# Side-chain changes in a minibinder against bleomycin resistance protein

The target was bleomycin resistance protein.

Target sequence: MTSGTKAPPNVKQAVPFFTVENMENSLRFYVQGLGFTMNKKWIDEGKLRWCWLEHGDAALMLQESRKEGQHSWRPSGKVGEGVSICFICGDALAIYREITSRGIAAKRPFVGNAMWVTSVADPDGYRLDFESPTDAPEESEYTPENP

Starting binder sequence: MTEEQREEYRHLVFLAAVQTATDARKAGSDEEYMAVLRENGAEVLASLRELPGLSDEDVDAFFEYYLEAFAADVETDPALRARR

Backbone model:
């Protein structure tokens, strides 16, 4: 039997990189709404142009779209279609309770593939699914207990 | 103060509020939480007094904006609200 040290994979991680229309709106959503922290930023001409956000081991990047000049770039269509960023978390229901308490619209969580799933779209339409394991029956819908 | 400076200063103040919210979430006790509010607020106010083109009234208005931006986070965050 051999036990050998294996070289680490060349690819270290994947990090979603969203182009957003309004950086301040996105920060309100991710930082204030979802509890991300801004761990790196780049300010150019007095304005935040790019940032690196973290929540636990998860990370994502935001870049504000350029609005000036003939070469300004914006997505040519509806963003976020066909892609969801799935976050594996310890408690997807806690995410739902927190974001709804902050006024963010989200559908009731449901159980799919033994996971509670909380789905939300960011201000630009990028789709986020927060998932955590559960023993609840498939297709159950979460009903928050209200004190 | 030009309109460009006003928007630039407003944006910097908003970023300071985001940083204060981040720091407040990391506080491990009520004492640390209050220290964050006091220290970050004092730093913001001192920084505003250093910016060119601001009257005392302008400084007060931007600091009020800072407090409002942070207070919105406090009002909607159960962990921060509970410390109130």
């Amino acid at each position: 039997m051999t036990s050998g040290t294996k070289a680490p994979p060349n690819v270290k991680q994947a990090v979603p990189f969203f182009t957003v229309e309004n950086m301040e709106n996105s920060l309100r959503f991710y930082v204030q709404g979802l509890g991300f922290t801004m761990n790196k930023k780049w300010i150019d001409e007095g304005k935040l142009r790019w940032c690196w956000l973290e929540h636990g081991d998860a990370a994502l990047m935001l870049q504000e779209s350029r609005k000036e000049g003939q070469h300004s770039w914006r997505p040519s269509g509806k963003v976020g279609e066909g892609v969801s960023i799935c976050f594996i978390c310890g408690d997807a229901l806690a995410i739902y309770r927190e974001i709804t308490s902050r006024g963010i619209a989200a559908k009731r969580p449901f159980v799919g593939n033994a996971m509670w799933v909380t789905s939300v779209a960011d201000p630009d339409g990028y789709r986020l699914d927060f998932e955590s394991p559960t023993d609840a029956p498939e297709e159950s819908e979460y009903t928050p207990e209200n004190p | 103060m030009t309109e460009e400076q006003r928007e630039e200063y407003r944006h910097l103040v908003f970023l300071a509020a985001v940083q204060t919210a981040t720091d407040a979430r990391k506080a491990g006790s009520d004492e640390e939480y209050m220290a964050v509010l006091r220290e970050n607020g004092a730093e913001v106010l001192a920084s505003l007094r250093e910016l060119p083109g601001l009257s005392d009234e302008d400084v007060d208005a931007f600091f009020e904006y800072y407090l409002e931006a942070f207070a919105a986070d406090v009002e909607t965050d159960p962990a921060l609200r509970a410390r109130r």

All structures and outcomes below were predicted rather than measured, and real binding may differ.

## Trial 1: p.Asp73Ile

The change p.Asp73Ile, in helix 3 of the binder, was disfavored by the calculation. It replaced a carboxylate with a branched hydrocarbon, but neither version could be placed reliably on the target, so no contacts explained the result. The starting design remained the incumbent, the best design so far.

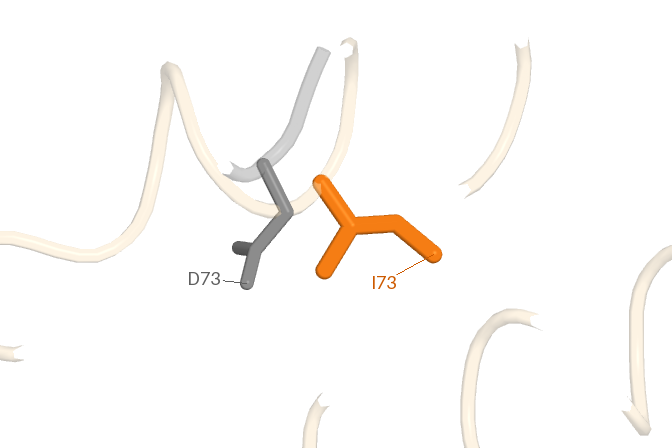
The p.Asp73Ile site, with the old binder overlaid on the new pose, the old side chain gray and the new one orange; target residues, blue elsewhere, were too distant to draw. Throughout, dashed lines are the polar contacts of just the one model drawn; a bond that most other predictions lack is treated as absent in the text.

## Trial 2: p.Phe14Lys

In helix 1, p.Phe14Lys was predicted to be damaging. An aromatic ring gave way to a flexible, positively charged chain. The binder's placement was uncertain both before and after, leaving the cause unresolved.

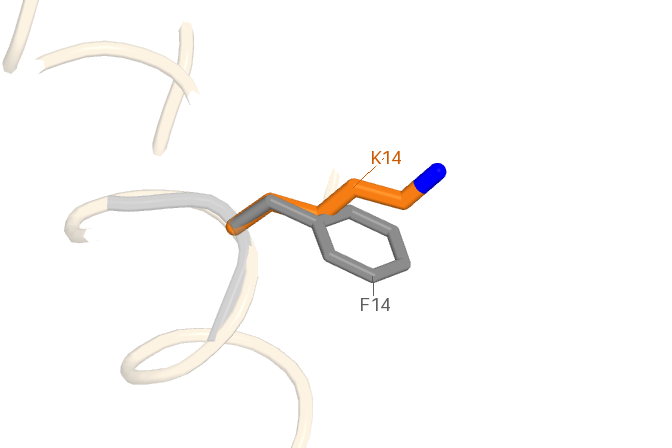
The p.Phe14Lys site, with the old binder overlaid on the new pose and no target residue near enough to draw.

## Trial 3: p.Ala69Glu

The calculation favored p.Ala69Glu, in helix 3. With alanine the complex had been poorly defined, whereas glutamate formed a salt bridge with target Arg28. The longer, acidic side chain plausibly supplied an anchor that a methyl group could not. This variant became the incumbent.

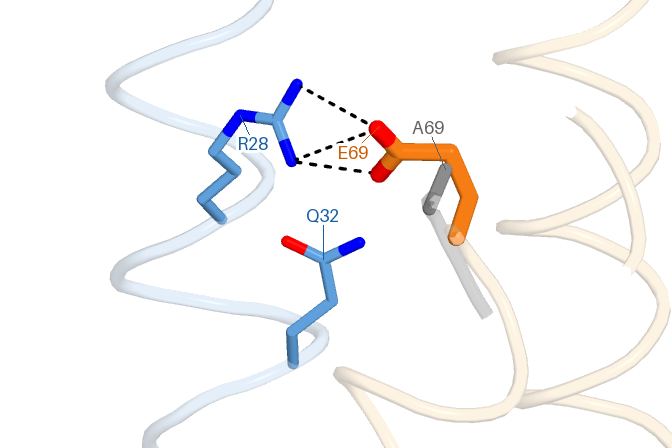
The p.Ala69Glu change beside target Arg28 and Gln32.

## Trial 4: p.Phe14Tyr

Adding a hydroxyl through p.Phe14Tyr was predicted to be severely damaging. In the incumbent, binder Phe14 rested against target Glu24, Leu27 and Arg28; with tyrosine, no dependable arrangement emerged. The site may have lacked room or a hydrogen-bonding partner for the ring's polar tip.

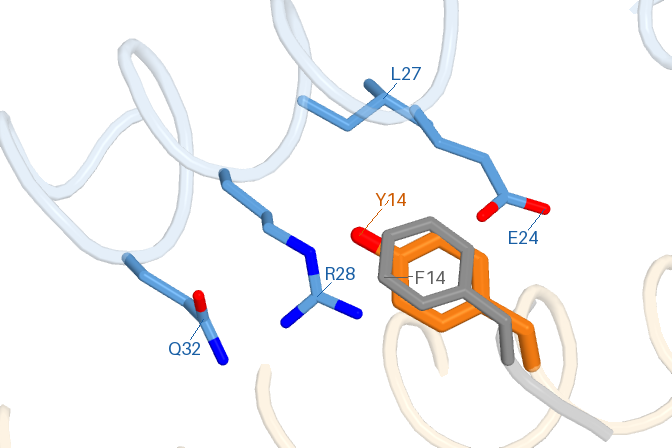
The p.Phe14Tyr change with target Glu24, Leu27, Arg28 and Gln32.

## Trial 5: p.Glu8Asn

Near the start of helix 1, p.Glu8Asn was disfavored. Binder Glu8 had lain against Gly46 in a target loop, and the shorter, neutral asparagine left the binder's position uncertain. Lost reach or lost charge could have been responsible.

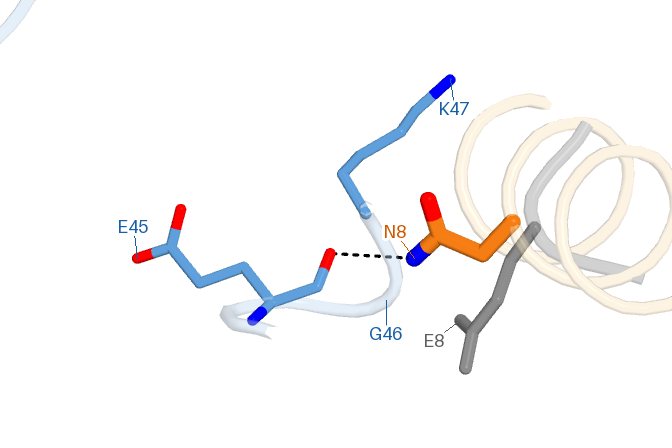
The p.Glu8Asn change near target Glu45, Gly46 and Lys47.

## Trial 6: p.Glu8Met

At the same position, p.Glu8Met was predicted to be damaging. The defined contact with target Gly46 again gave way to an unreliable placement. Because methionine is long but uncharged, length alone seemed insufficient, and the carboxylate may have mattered. Binder Glu8 was retained.

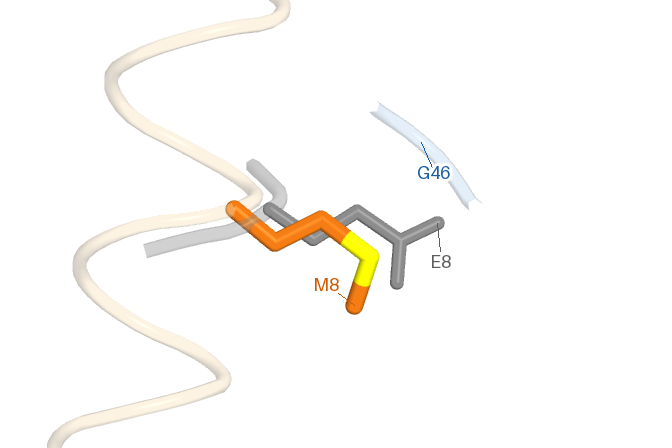
The p.Glu8Met change next to target Gly46.

## Trial 7: p.Thr22Ser

The helix 1 change p.Thr22Ser was predicted to be advantageous. Serine kept threonine's contact with target Thr37 and added a hydrogen bond to the backbone of target Met38, while binder Leu15 gained contact with target Ile43. Removing the methyl group probably let the hydroxyl approach the target strand more easily. The change was carried forward.

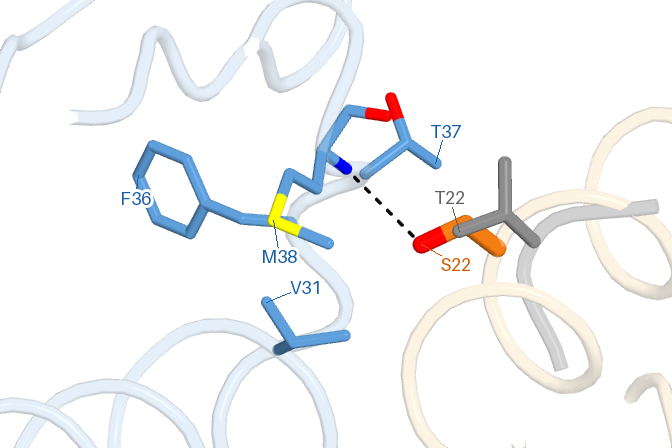
The p.Thr22Ser change with target Val31, Phe36, Thr37 and Met38.

## Trial 8: p.Glu69His

The calculation disfavored p.Glu69His. Where glutamate had formed a salt bridge with target Arg28, the largely neutral histidine only grazed it. A new hydrogen bond from binder Asp73 to target Gln32 apparently did not compensate for the lost charge pair.

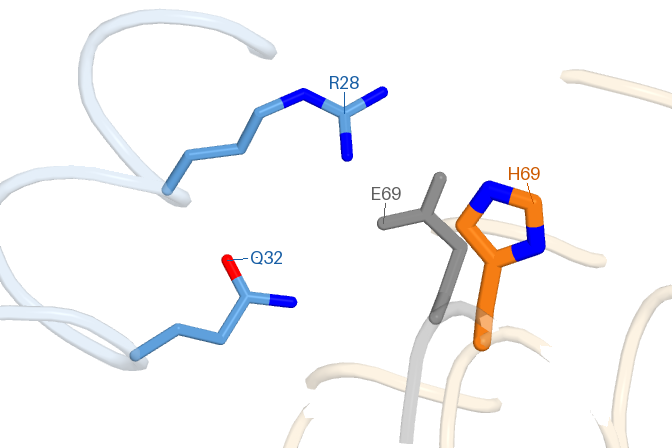
The p.Glu69His change beside target Arg28 and Gln32.

## Trial 9: p.Ser22Asn

Introducing an amide with p.Ser22Asn was predicted to be damaging. Asparagine still touched target Thr37 but lost the hydrogen bond to the Met38 backbone, perhaps because its polar group extended too far.

Binder Gln19 also lost its hydrogen bond to target Lys41, and binder Arg25 its contact with target Gly35. These losses seemingly outweighed a new hydrogen bond from binder Asp73 to target Gln32 and the separation of Arg25 from the similarly charged target Arg102.

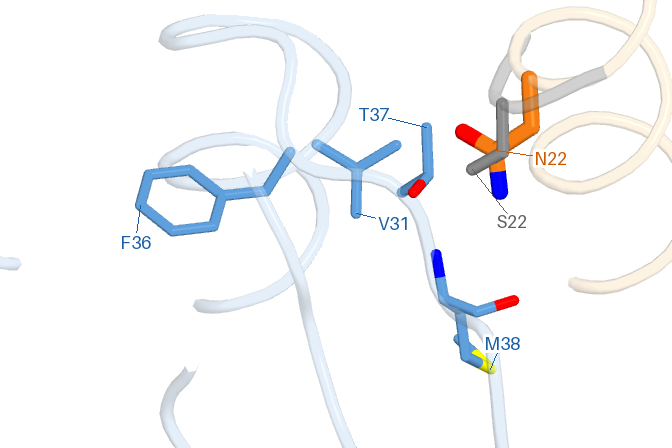
The p.Ser22Asn change among target Val31, Phe36, Thr37 and Met38.

## Trial 10: p.Ser22Val

Relative to the incumbent, p.Ser22Val was disfavored. Valine preserved the contact with target Thr37 but had no hydroxyl to offer the Met38 backbone. Binder Leu15 also parted from target Ile43, and binder Gln19 lost its hydrogen bond to target Lys41, suggesting that the branched side chain disturbed the seating of helix 1.

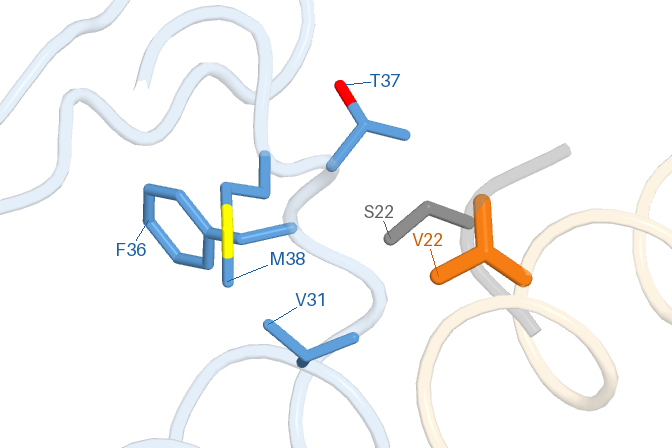
The p.Ser22Val change near target Val31, Phe36, Thr37 and Met38.

## Trial 11: p.Leu15Val

In the middle of helix 1, p.Leu15Val was strongly favored by the calculation. Leucine had contacted target Ile43 and Leu48, whereas valine lay against Lys41 and Leu48. Binder Leu12 took over the Ile43 contact, and binder Gln19 now both touched target Met38 and hydrogen-bonded to its backbone. The shorter hydrophobic side chain may have let the helix settle closer to the target's strands. This variant became the incumbent.

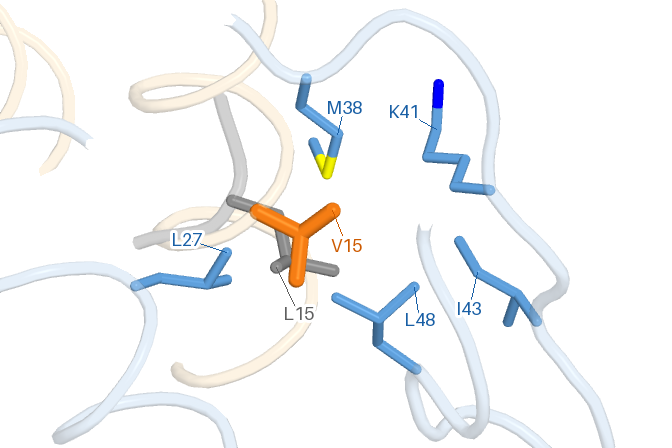
The p.Leu15Val change with target Leu27, Met38, Lys41, Ile43 and Leu48.

## Trial 12: p.Asp73Ile

Repeated on this incumbent, p.Asp73Ile was predicted to be advantageous and was kept. Both side chains rested on target Gln32, so the contacts alone did not explain the gain, although isoleucine may have been less costly to shield from water. The same change had been disfavored in trial 1, suggesting that its value depended on an established interface.

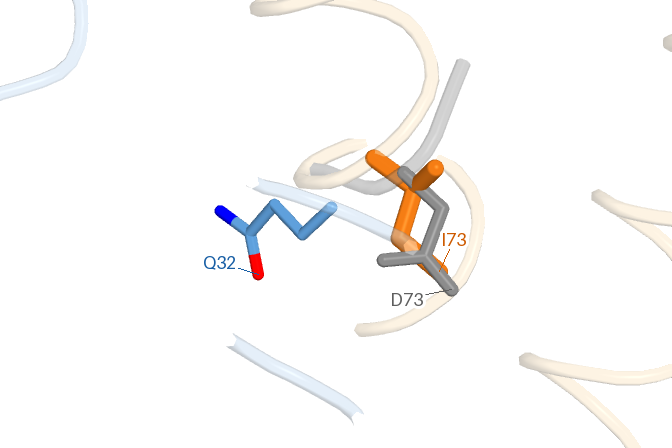
The p.Asp73Ile change next to target Gln32.

## Trial 13: p.Phe14Leu

The calculation disfavored p.Phe14Leu. Of the ring's partners on the target, leucine kept Glu24 but lost Leu27 and Arg28, and binder Ile73 no longer reached target Gln32. Hydrophobic character without the breadth of the ring appeared inadequate to cover this target helix.

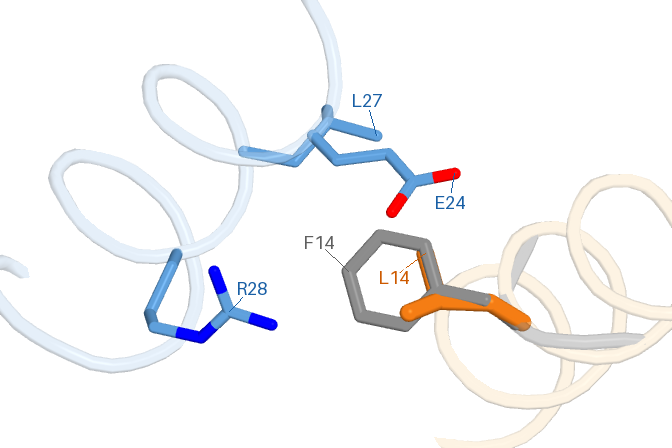
The p.Phe14Leu change beside target Glu24, Leu27 and Arg28.

## Trial 14: p.Phe14Arg

Placing a charge there with p.Phe14Arg was predicted to be highly damaging. Arginine traded the ring's packing for a salt bridge with target Glu24, while the salt bridges from binder Arg10 to Glu24 and from binder Glu69 to target Arg28 disappeared.

Binder Lys26 gained contact with target Thr37, and binder Glu7 no longer sat close to the similarly charged Glu24, but these gains were evidently insufficient. The arginine probably competed for an acidic partner that was already engaged.

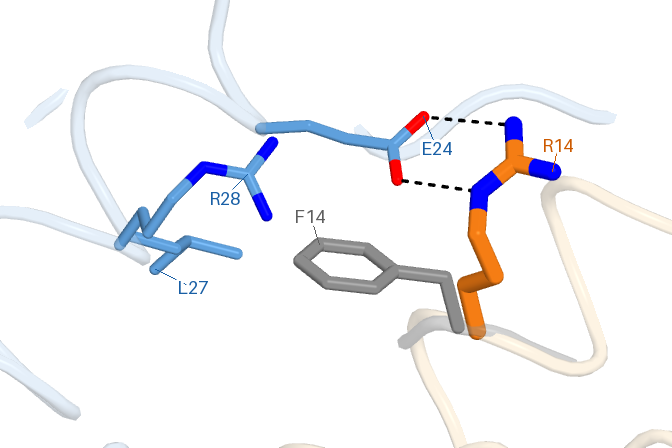
The p.Phe14Arg change with target Glu24, Leu27 and Arg28.

## Trial 15: p.Ser22Leu

The change p.Ser22Leu was strongly disfavored. Leucine reached target Val31 in addition to Thr37 and Met38, but serine's hydrogen bond to the Met38 backbone was lost, as was that of binder Gln19. Binder Val18 also lost contact with target Val31 and Met38. The added bulk likely wedged this part of the helix away from the target.

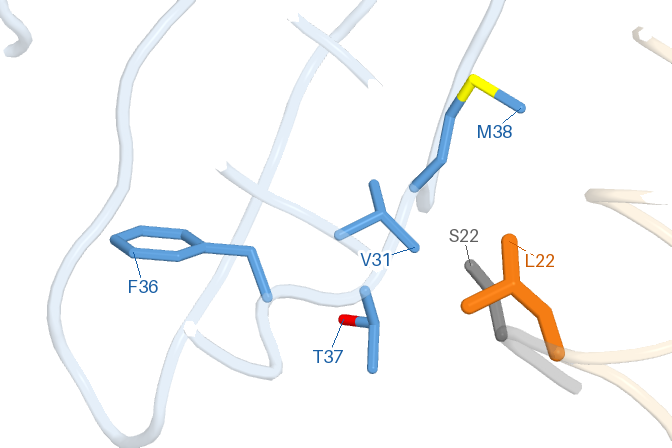
The p.Ser22Leu change among target Val31, Phe36, Thr37 and Met38.

## Trial 16: p.Val18Ile

In helix 1, p.Val18Ile was predicted to be tolerated, with no clear gain or loss. Isoleucine maintained valine's contacts with target Val31 and Met38 and also reached Leu27. This hydrophobic patch seemed to accept an extra carbon without rewarding it, and the incumbent kept Val18.

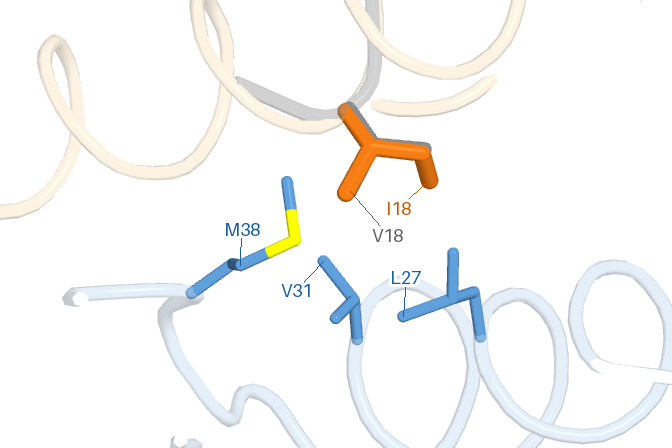
The p.Val18Ile change near target Leu27, Val31 and Met38.

## The combination of p.Leu15Val, p.Thr22Ser, p.Ala69Glu and p.Asp73Ile

The best design overall carried these four changes. It was strongly favored over the starting design, and its interface was predicted with confidence.

Final binder sequence: MTEEQREEYRHLVFVAAVQTASDARKAGSDEEYMAVLRENGAEVLASLRELPGLSDEDVDAFFEYYLEEFAAIVETDPALRARR

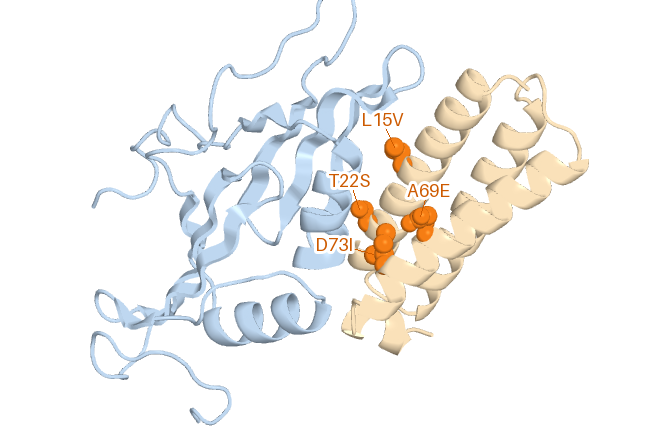
The final complex, with the target pale blue, the binder pale orange and the side chains that differed from the start as orange spheres.

Binder helix 1 carried most of the modelled interface. The predictions favored phenylalanine at position 14 against the target helix, a compact valine at 15 against the strands, and valine or isoleucine at 18. At 22 they favored the small hydroxyl side chain of serine, which joined binder Gln19 in hydrogen bonding to the backbone of target Met38. Glutamate was preferred at 8. Binder Arg10, His11, Leu12, Gln19 and Arg25 also made contacts but were never varied.

On helix 3, the predictions favored an acidic residue at 69 opposite target Arg28 and, once the interface was established, isoleucine at 73 against target Gln32. The untested binder Thr76 met target Arg102.

The calculation argued against larger side chains at binder position 22, removal of the negative charge at 8 or 69, and charged, hydroxylated or smaller replacements for Phe14. A new contact was generally disfavored when it came at the expense of those made by neighboring residues.